User: How does this 81-residue minibinder sit on its target, an acyloxyacyl hydrolase from Pseudomonadota?

Target, possibly one domain of the protein: MAALTLALVGLQHAHAMDVTIGVGQSSESEMVYRLGLQWDFQRSWWETSTGRLTGYWDTAYSYWQGDQTSSNHSLSLSPVFVYEFAGERFRPYIEAGIGVAAFADTEIEDRDLGSSFQFEDRLGLGVRFGADQDLGLRVIHYSNAGLKNPNDGVEVYSLYYRMGF

Starting binder: NDEDEEEDELDNEEVKEVAREALLFIQGILRAFLRANGKEDKLADIDAFFDYLFDRLDRVTSPAQLLAVFIDLKLWVYRRQ

Predicted structure:
């Protein structure tokens, strides 16, 4: 709790904040709905005619619609690095990130997460367009990294949309 | 030219600082989790792996190398499943 609280306080220093919505399916075939906030680093590095590196901090709430078990809830906080390819109307990108999540329940259908604490790791790709929009595909994996047993893990395959204010 | 090299070196320094903060955040939470669950005997292993990641981060000079550090952390987490 204290470390998560301190991380959330640190995010309050970011001033570029966007809202995301995500709809996906877990590796147990349940629907997962995500509402997120992204704080852009507001910096780019290694800018060339090919592209640039940038990134964001992501915090999100996810609703896991249970079928065999009751619904579940998770909160996550993750730094994400993005390589954005150059483009005029459409700027493709790839991303990788890893952070942490806390689950209200350690059961997700037939899987046992072993702990409320989980790593959240992400690989994604998508396209940025317009001034502040983004449509992307993400594979997110949750695991406690073997720090507690059991550690069945769970994956979410998602479509994401981002818009800024 | 010299201006391009200077900009790349400044980018290296800045991105390393941002990436270091991210890695320290993850390491700090891991250590807190281990302590809270009475698994302090595993702290040395976690710290050794992060020392390796920090050493790799210090040598980063490109976007691919930076992403590789975080992919390595992701693979480490995945392999412990």
């Amino acid at each position: 709790m204290a470390a998560l609280t301190l991380a959330l306080v640190g995010l309050q220093h970011a001033h570029a904040m966007d809202v995301t919505i995500g709809v996906g399916q877990s590796s147990e075939s349940e629907m997962v709905y995500r509402l997120g906030l992204q704080w852009d680093f507001q910096r780019s590095w290694w800018e060339t005619s090919t592209g640039r590196l940038t990134g964001y901090w992501d915090t999100a709430y996810s609703y896991w619609q249970g079928d065999q078990t009751s619904s579940n809830h998770s909160l996550s906080l993750s730094p994400v690095f993005v390589y954005e390819f150059a483009g005029e109307r459409f700027r493709p990108y790839i991303e990788a990130g890893i952070g942490v999540a806390a689950f209200a329940d350690t059961e997700i259908e037939d899987r046992d997460l072993g702990s409320s604490f989980q790593f959240e790791d992400r690989l994604g790709l998508g396209v940025r367009f317009g001034a502040d929009q983004d449509l992307g595909l993400r594979v997110i994996h949750y695991s406690n990294a073997g720090l507690k047993n059991p550690n069945d893990g769970v994956e979410v395959y998602s479509l994401y949309y981002r818009m800024g204010f | 030219n010299d201006e391009d090299e200077e900009e790349d070196e400044l980018d290296n320094e800045e991105v390393k600082e941002v990436a270091r903060e991210a890695l320290l955040f993850i390491q700090g939470i891991l250590r807190a989790f281990l302590r809270a669950n009475g698994k302090e005997d595993k702290l040395a292993d976690i710290d050794a792996f992060f020392d390796y990641l920090f050493d790799r981060l210090d040598r980063v000079t490109s976007p691919a190398q930076l992403l590789a550090v975080f992919i390595d952390l992701k693979l480490w987490v995945y392999r412990r499943q």

Expert: All structures and binding effects here are computed, not measured. The binder lays helices 1 and 3 across a largely hydrophobic face of target strands. At one end, its D11, E14 and V15 meet the target loop carrying W45 and W46. At the other, its F33, R80 and Q81 reach the target loop spanning A145 to G153. This design is the initial template, and each candidate is compared with the template, the best design so far.

User: What happens with E14Y and R80M?

Expert: Predicted binding is far weaker. In the template, binder E14 pairs with target R43 and hydrogen-bonds to W45, while binder R80 bonds to the target backbone around A145. The candidate cannot be placed reliably, so its new contacts are unknown and neither edit can be singled out.

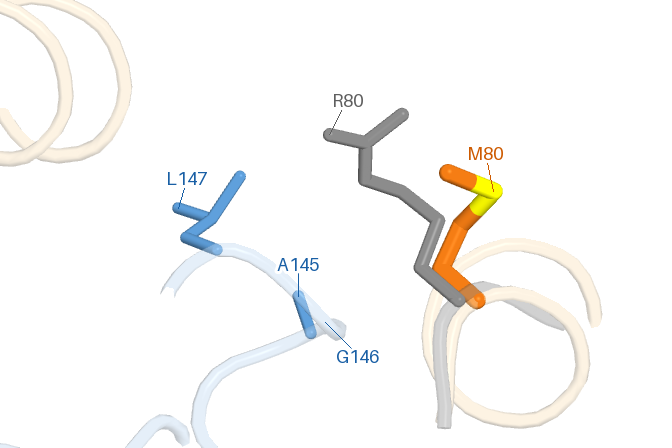
R80M beside target A145, G146 and L147, with the old side chain gray, the new one orange and target residues blue. Here and below, any dashes link polar atoms that lie close in one sampled model; the text counts only contacts that most of the models share.

User: And E14I alone?

Expert: It underperforms in silico. Isoleucine only grazes target R43, losing the salt bridge and the hydrogen bond to W45. Binder D11 and V18 also stop resting against that tryptophan, which suggests that glutamate's polar contacts help seat this end of helix 1.

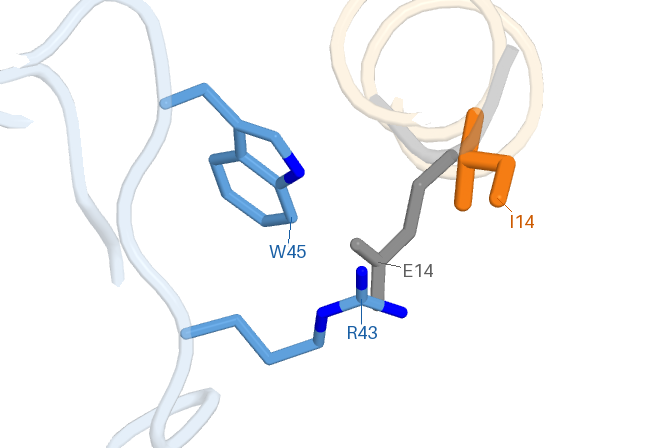
E14I beside target R43 and W45.

User: What about D11F with S62I?

Expert: The pair underperforms badly in silico. Binder D11 originally touches target W45 and bonds to the W46 backbone, while binder S62, in a loop, skims W46. Phenylalanine's side chain cannot hydrogen-bond, but without a dependable model of the complex, that explanation is tentative.

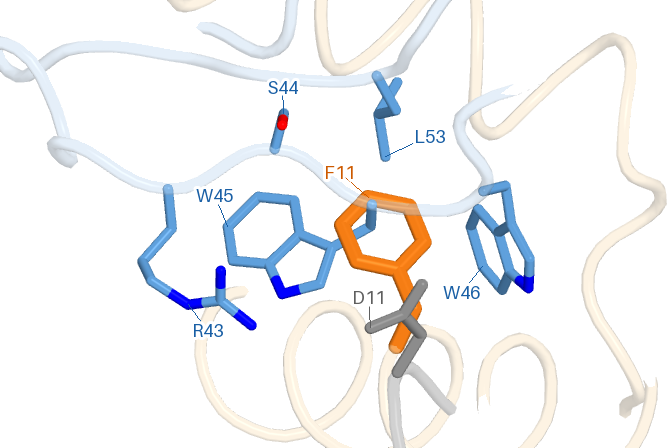
D11F, overlaid on the template's pose, near target R43, S44, W45, W46 and L53.

User: How do S62R, P63W and Q81W fare?

Expert: Predicted binding is much weaker. In the template, P63 nestles against target W46, L53 and Y83, and the terminal Q81 hydrogen-bonds to target H141 and D152. Three larger side chains may crowd the interface, though no trustworthy bound arrangement emerges to show it.

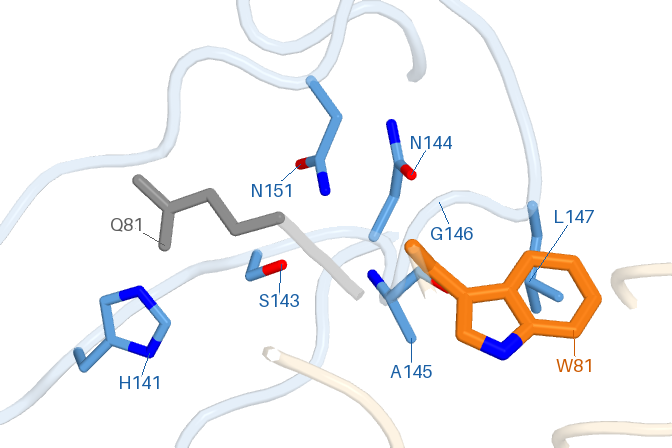
Q81W, overlaid on the template's pose, near target H141, S143, A145 and N151.

User: What does K39Q do?

Expert: Predicted binding is essentially unchanged, so the template stays. From this binder loop, glutamine bonds to the backbone of target L147 just as lysine does, suggesting that the charge is dispensable.

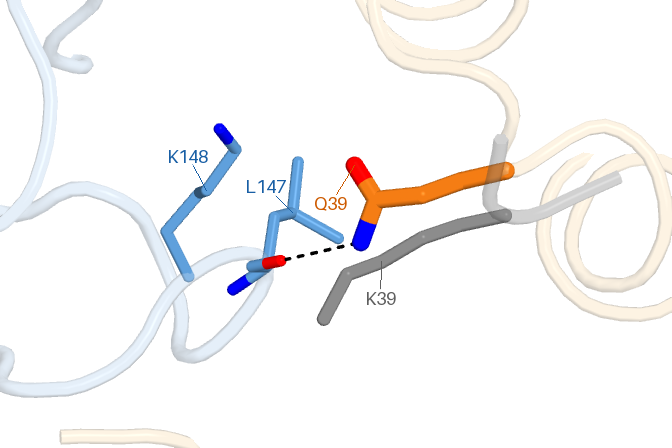
K39Q beside target L147 and K148.

User: And K74D?

Expert: Predicted binding is far stronger, and this candidate becomes the template. On helix 3, lysine forms a salt bridge with target D121 and touches L123, whereas aspartate puts a like charge beside D121. That would normally be unfavorable, so charge does not explain the result. Binder L67 and V77 gain contacts with target L53 and D121 respectively, so perhaps the shorter side chain lets the helix settle better.

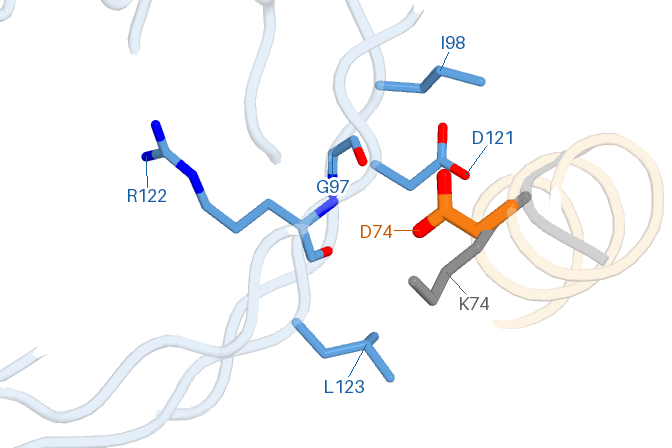
K74D among target G97, I98, D121, R122 and L123.

User: What comes of N12A?

Expert: It performs about the same in silico and is not kept. Alanine on helix 1 touches target W46 as asparagine does, and binder D8 also reaches that ring.

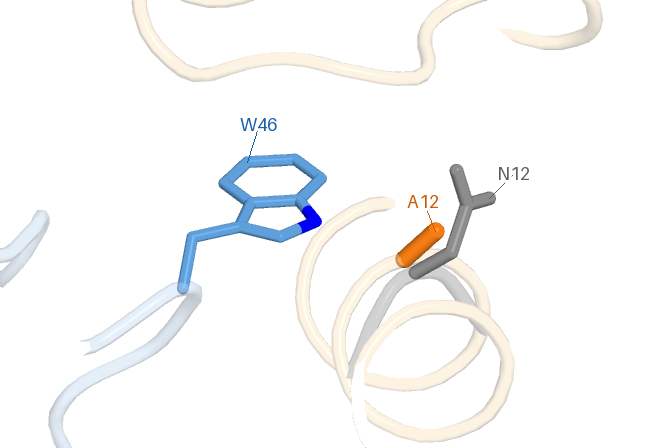
N12A beside target W46.

User: How about D74Y?

Expert: This candidate underperforms in silico. Tyrosine removes the like-charge pairing with target D121 and reaches R122, L123 and H141, but binder Q81 loses its bond to the target D152 backbone. The bulky ring may disturb the binder's terminus despite touching more of the target.

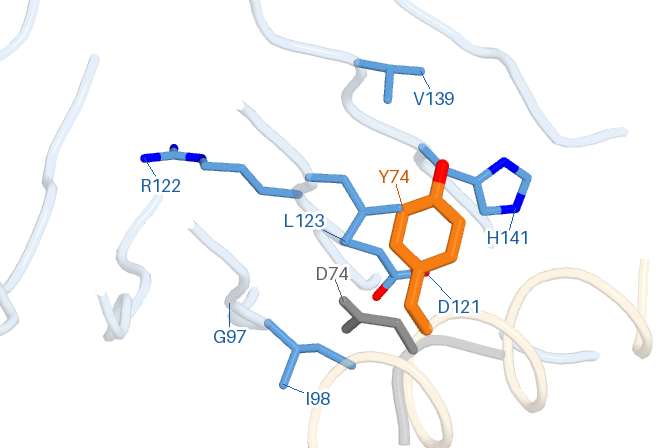
D74Y among target D121, R122, L123 and H141.

User: And P63M with V77Q?

Expert: Predicted binding becomes far weaker. Methionine keeps proline's contacts with target W46 and Y83 but loses L53, as does binder L66. At binder position 77, contact shifts from target D121 to F119, placing a polar amide by a hydrophobic ring. Either edit could unsettle helix 3.

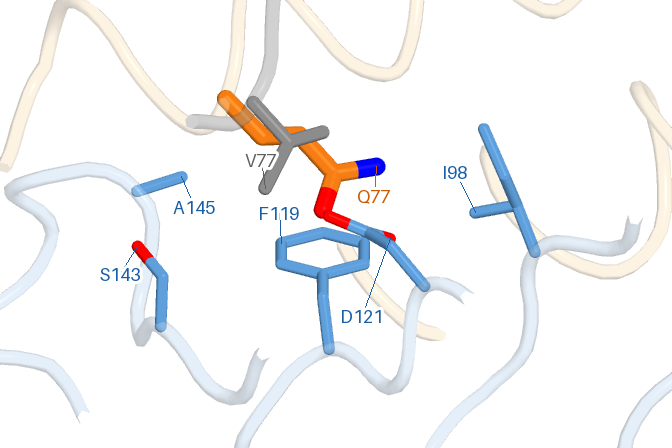
V77Q near target I98, F119, D121 and A145.

User: What do I29W and L66V give?

Expert: Together they outperform the template in silico, and both carry forward. Tryptophan on helix 1 offers a broader surface to target V100 and F117, which isoleucine also touches. Valine on helix 3 retains target L53 and F81 and adds W46. Improved hydrophobic fit is plausible, but the credit cannot be divided.

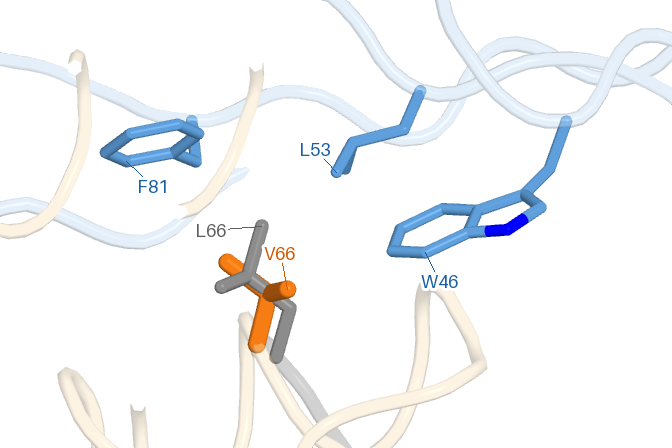
L66V beside target W46, L53 and F81.

User: What about V69I?

Expert: Predicted binding holds level, and the template is retained. Neither side chain at this helix 3 position makes lasting contact with the target.

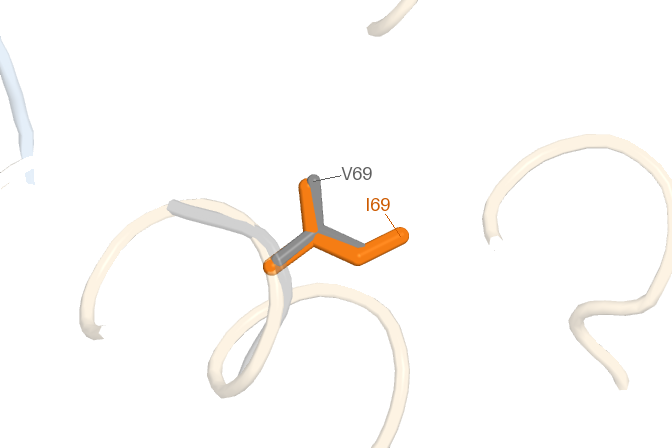
V69I, with no target residue close enough to draw.

User: How do D74Q and V77I compare?

Expert: They roughly match the template in silico and are not adopted. Glutamine trades the like charge near target D121 for hydrogen bonds to the G97 and R122 backbone. Isoleucine leaves target D121 for I98 and F119. Binder L67 and I71 lose contacts with target L53 and A96, possibly offsetting those gains.

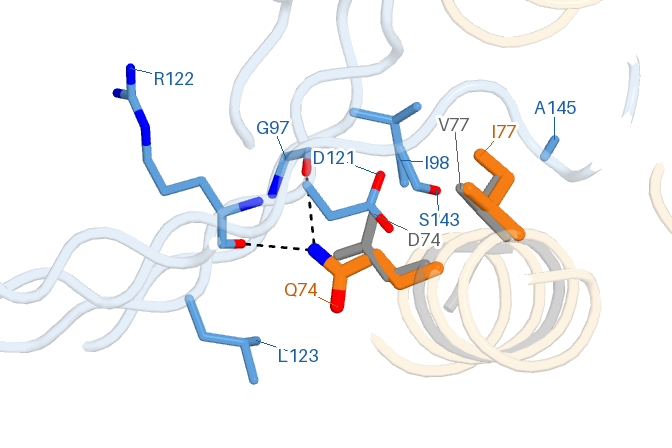
D74Q and V77I near target G97, I98, D121, R122 and A145.

User: And D11L?

Expert: There is little change in predicted binding, so D11 stays. Leucine still lies against target W45 but loses aspartate's bond to the W46 backbone, while binder T61 gains a bond to W46. The aspartate's bond therefore seems replaceable.

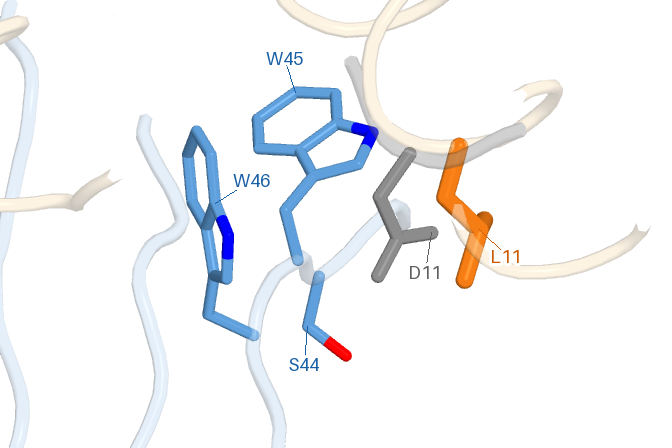
D11L beside target S44, W45 and W46.

User: What happens with L34A, N37G and V77I?

Expert: The candidate about ties in silico, leaving the template in place. Alanine still reaches target L147, glycine gives up a faint contact with target K148, and isoleucine adds target F119. Binder K42 gains contact with L147 as binder L30 loses it, so the changes may balance.

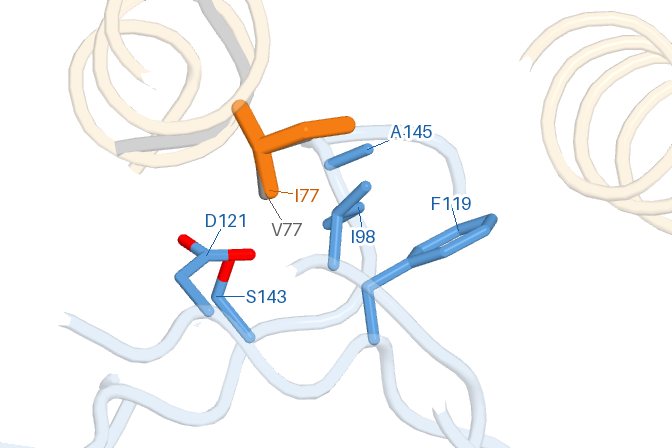
V77I near target I98, F119, D121 and A145.

User: What about W29I with F33P?

Expert: Predicted binding is weaker. Binder F33 spans target S115, F117, N144, L147 and K148, of which proline keeps only L147. Isoleucine retains target V100 and F117 and adds F119. Proline also tends to disrupt helices, making it a plausible cause, though reverting W29 may contribute.

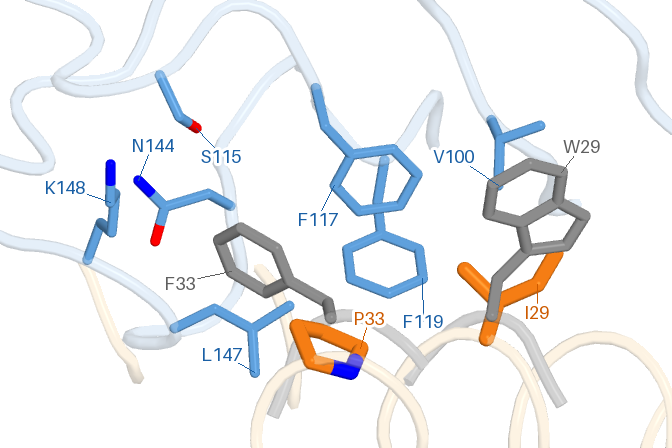
F33P and W29I near target V100, F117, F119, L147 and K148.

User: And W29Q with D74Q?

Expert: In silico they are on a par with the template, which stays. Binder Q29 keeps tryptophan's contacts with target V100 and F117, and binder Q74 again bonds to the target backbone at G97 and R122. An aromatic ring at 29 appears unnecessary, at least in this pairing.

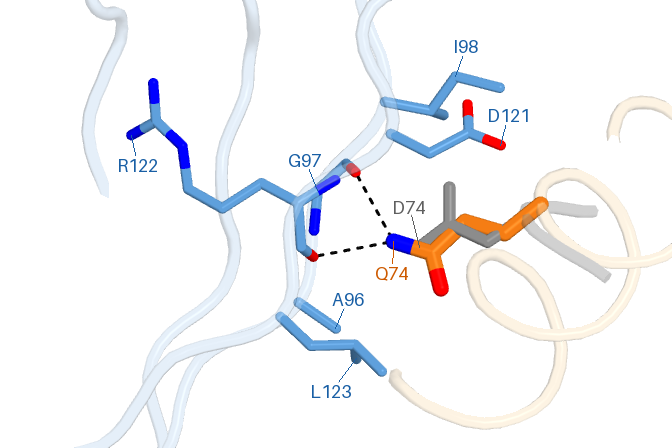
D74Q among target G97, I98, D121 and R122.

User: What does R80K do?

Expert: It leaves predicted binding about the same and is not kept. Near the end of helix 3, lysine loses arginine's bonds to target A145 and G146 but still touches A145 and bonds to N151 through its backbone. The lost bonds seem to contribute little.

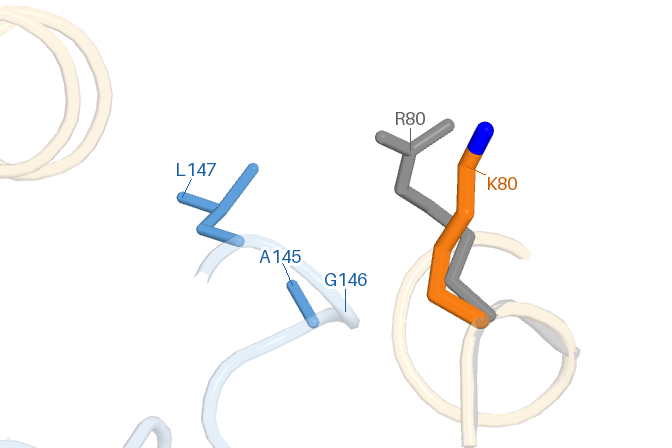
R80K beside target A145, G146 and L147.

User: How do N12A, L34A and V69I fare together?

Expert: Predicted binding is stronger, and all three enter the template. Binder A12 loses asparagine's hydrogen bond to target W46, binder A34 keeps contact with target L147, and I69 stays off the interface. Binder W29, N37 and K42 gain contacts with target F119, K148 and L147 respectively, while others disappear. Each edit also occurs in an earlier neutral candidate, and the contacts do not clearly explain their joint benefit.

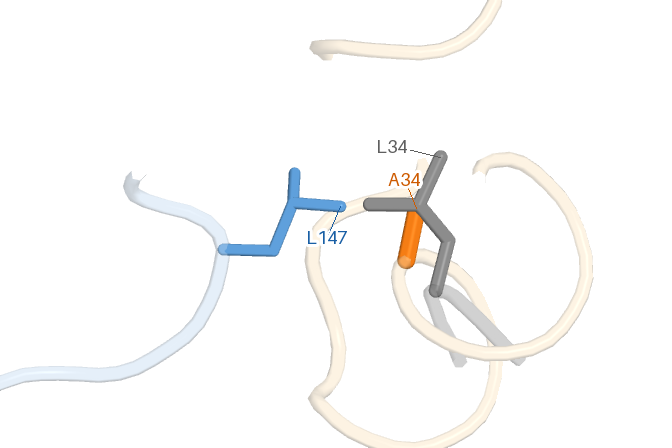
L34A beside target L147.

User: Which design is best overall?

Expert: The current template, carrying N12A, I29W, L34A, L66V, V69I and K74D. It far outperforms the start in silico, and its interface is modelled with confidence.

Its sequence is: NDEDEEEDELDAEEVKEVAREALLFIQGWLRAFARANGKEDKLADIDAFFDYLFDRLDRVTSPAQVLAIFIDLDLWVYRRQ

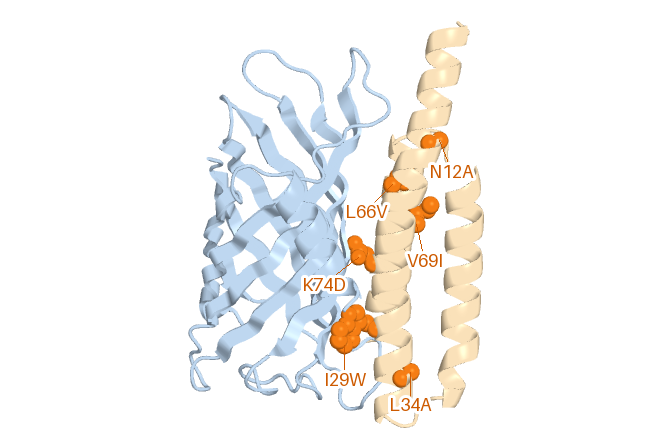
The whole final complex, with the target pale blue, the binder pale orange and side chains that differ from the start as orange spheres.

User: What does this target want from a binder?

Expert: The predictions favor hydrophobic side chains across the target's strands. Binder V18, V66, L67 and F70 surround target F81, while binder F25, I26 and W29 cover the patch around target I98, V100 and F117. Of these, only positions 29 and 66 are varied, so the rest are supported by modelled contacts alone.

At the edges, the predictions favor binder E14 by target R43 and W45, where isoleucine does worse. Compact P63, aromatic F33, polar Q81 and valine or isoleucine at 77 also look worth keeping on the binder, although that evidence comes from combined edits. Binder positions 11, 39 and 80 tolerate leucine, glutamine and lysine respectively, and alanine suffices at 12 and 34.

The clearest predicted preference is for a modestly sized polar side chain at binder position 74: aspartate, or glutamine in the pairings tried. The predictions argue against lysine there despite its salt bridge, and against tyrosine despite its wider reach. More tentatively, they disfavor proline within helix 1 and new aromatic bulk at either end of the interface.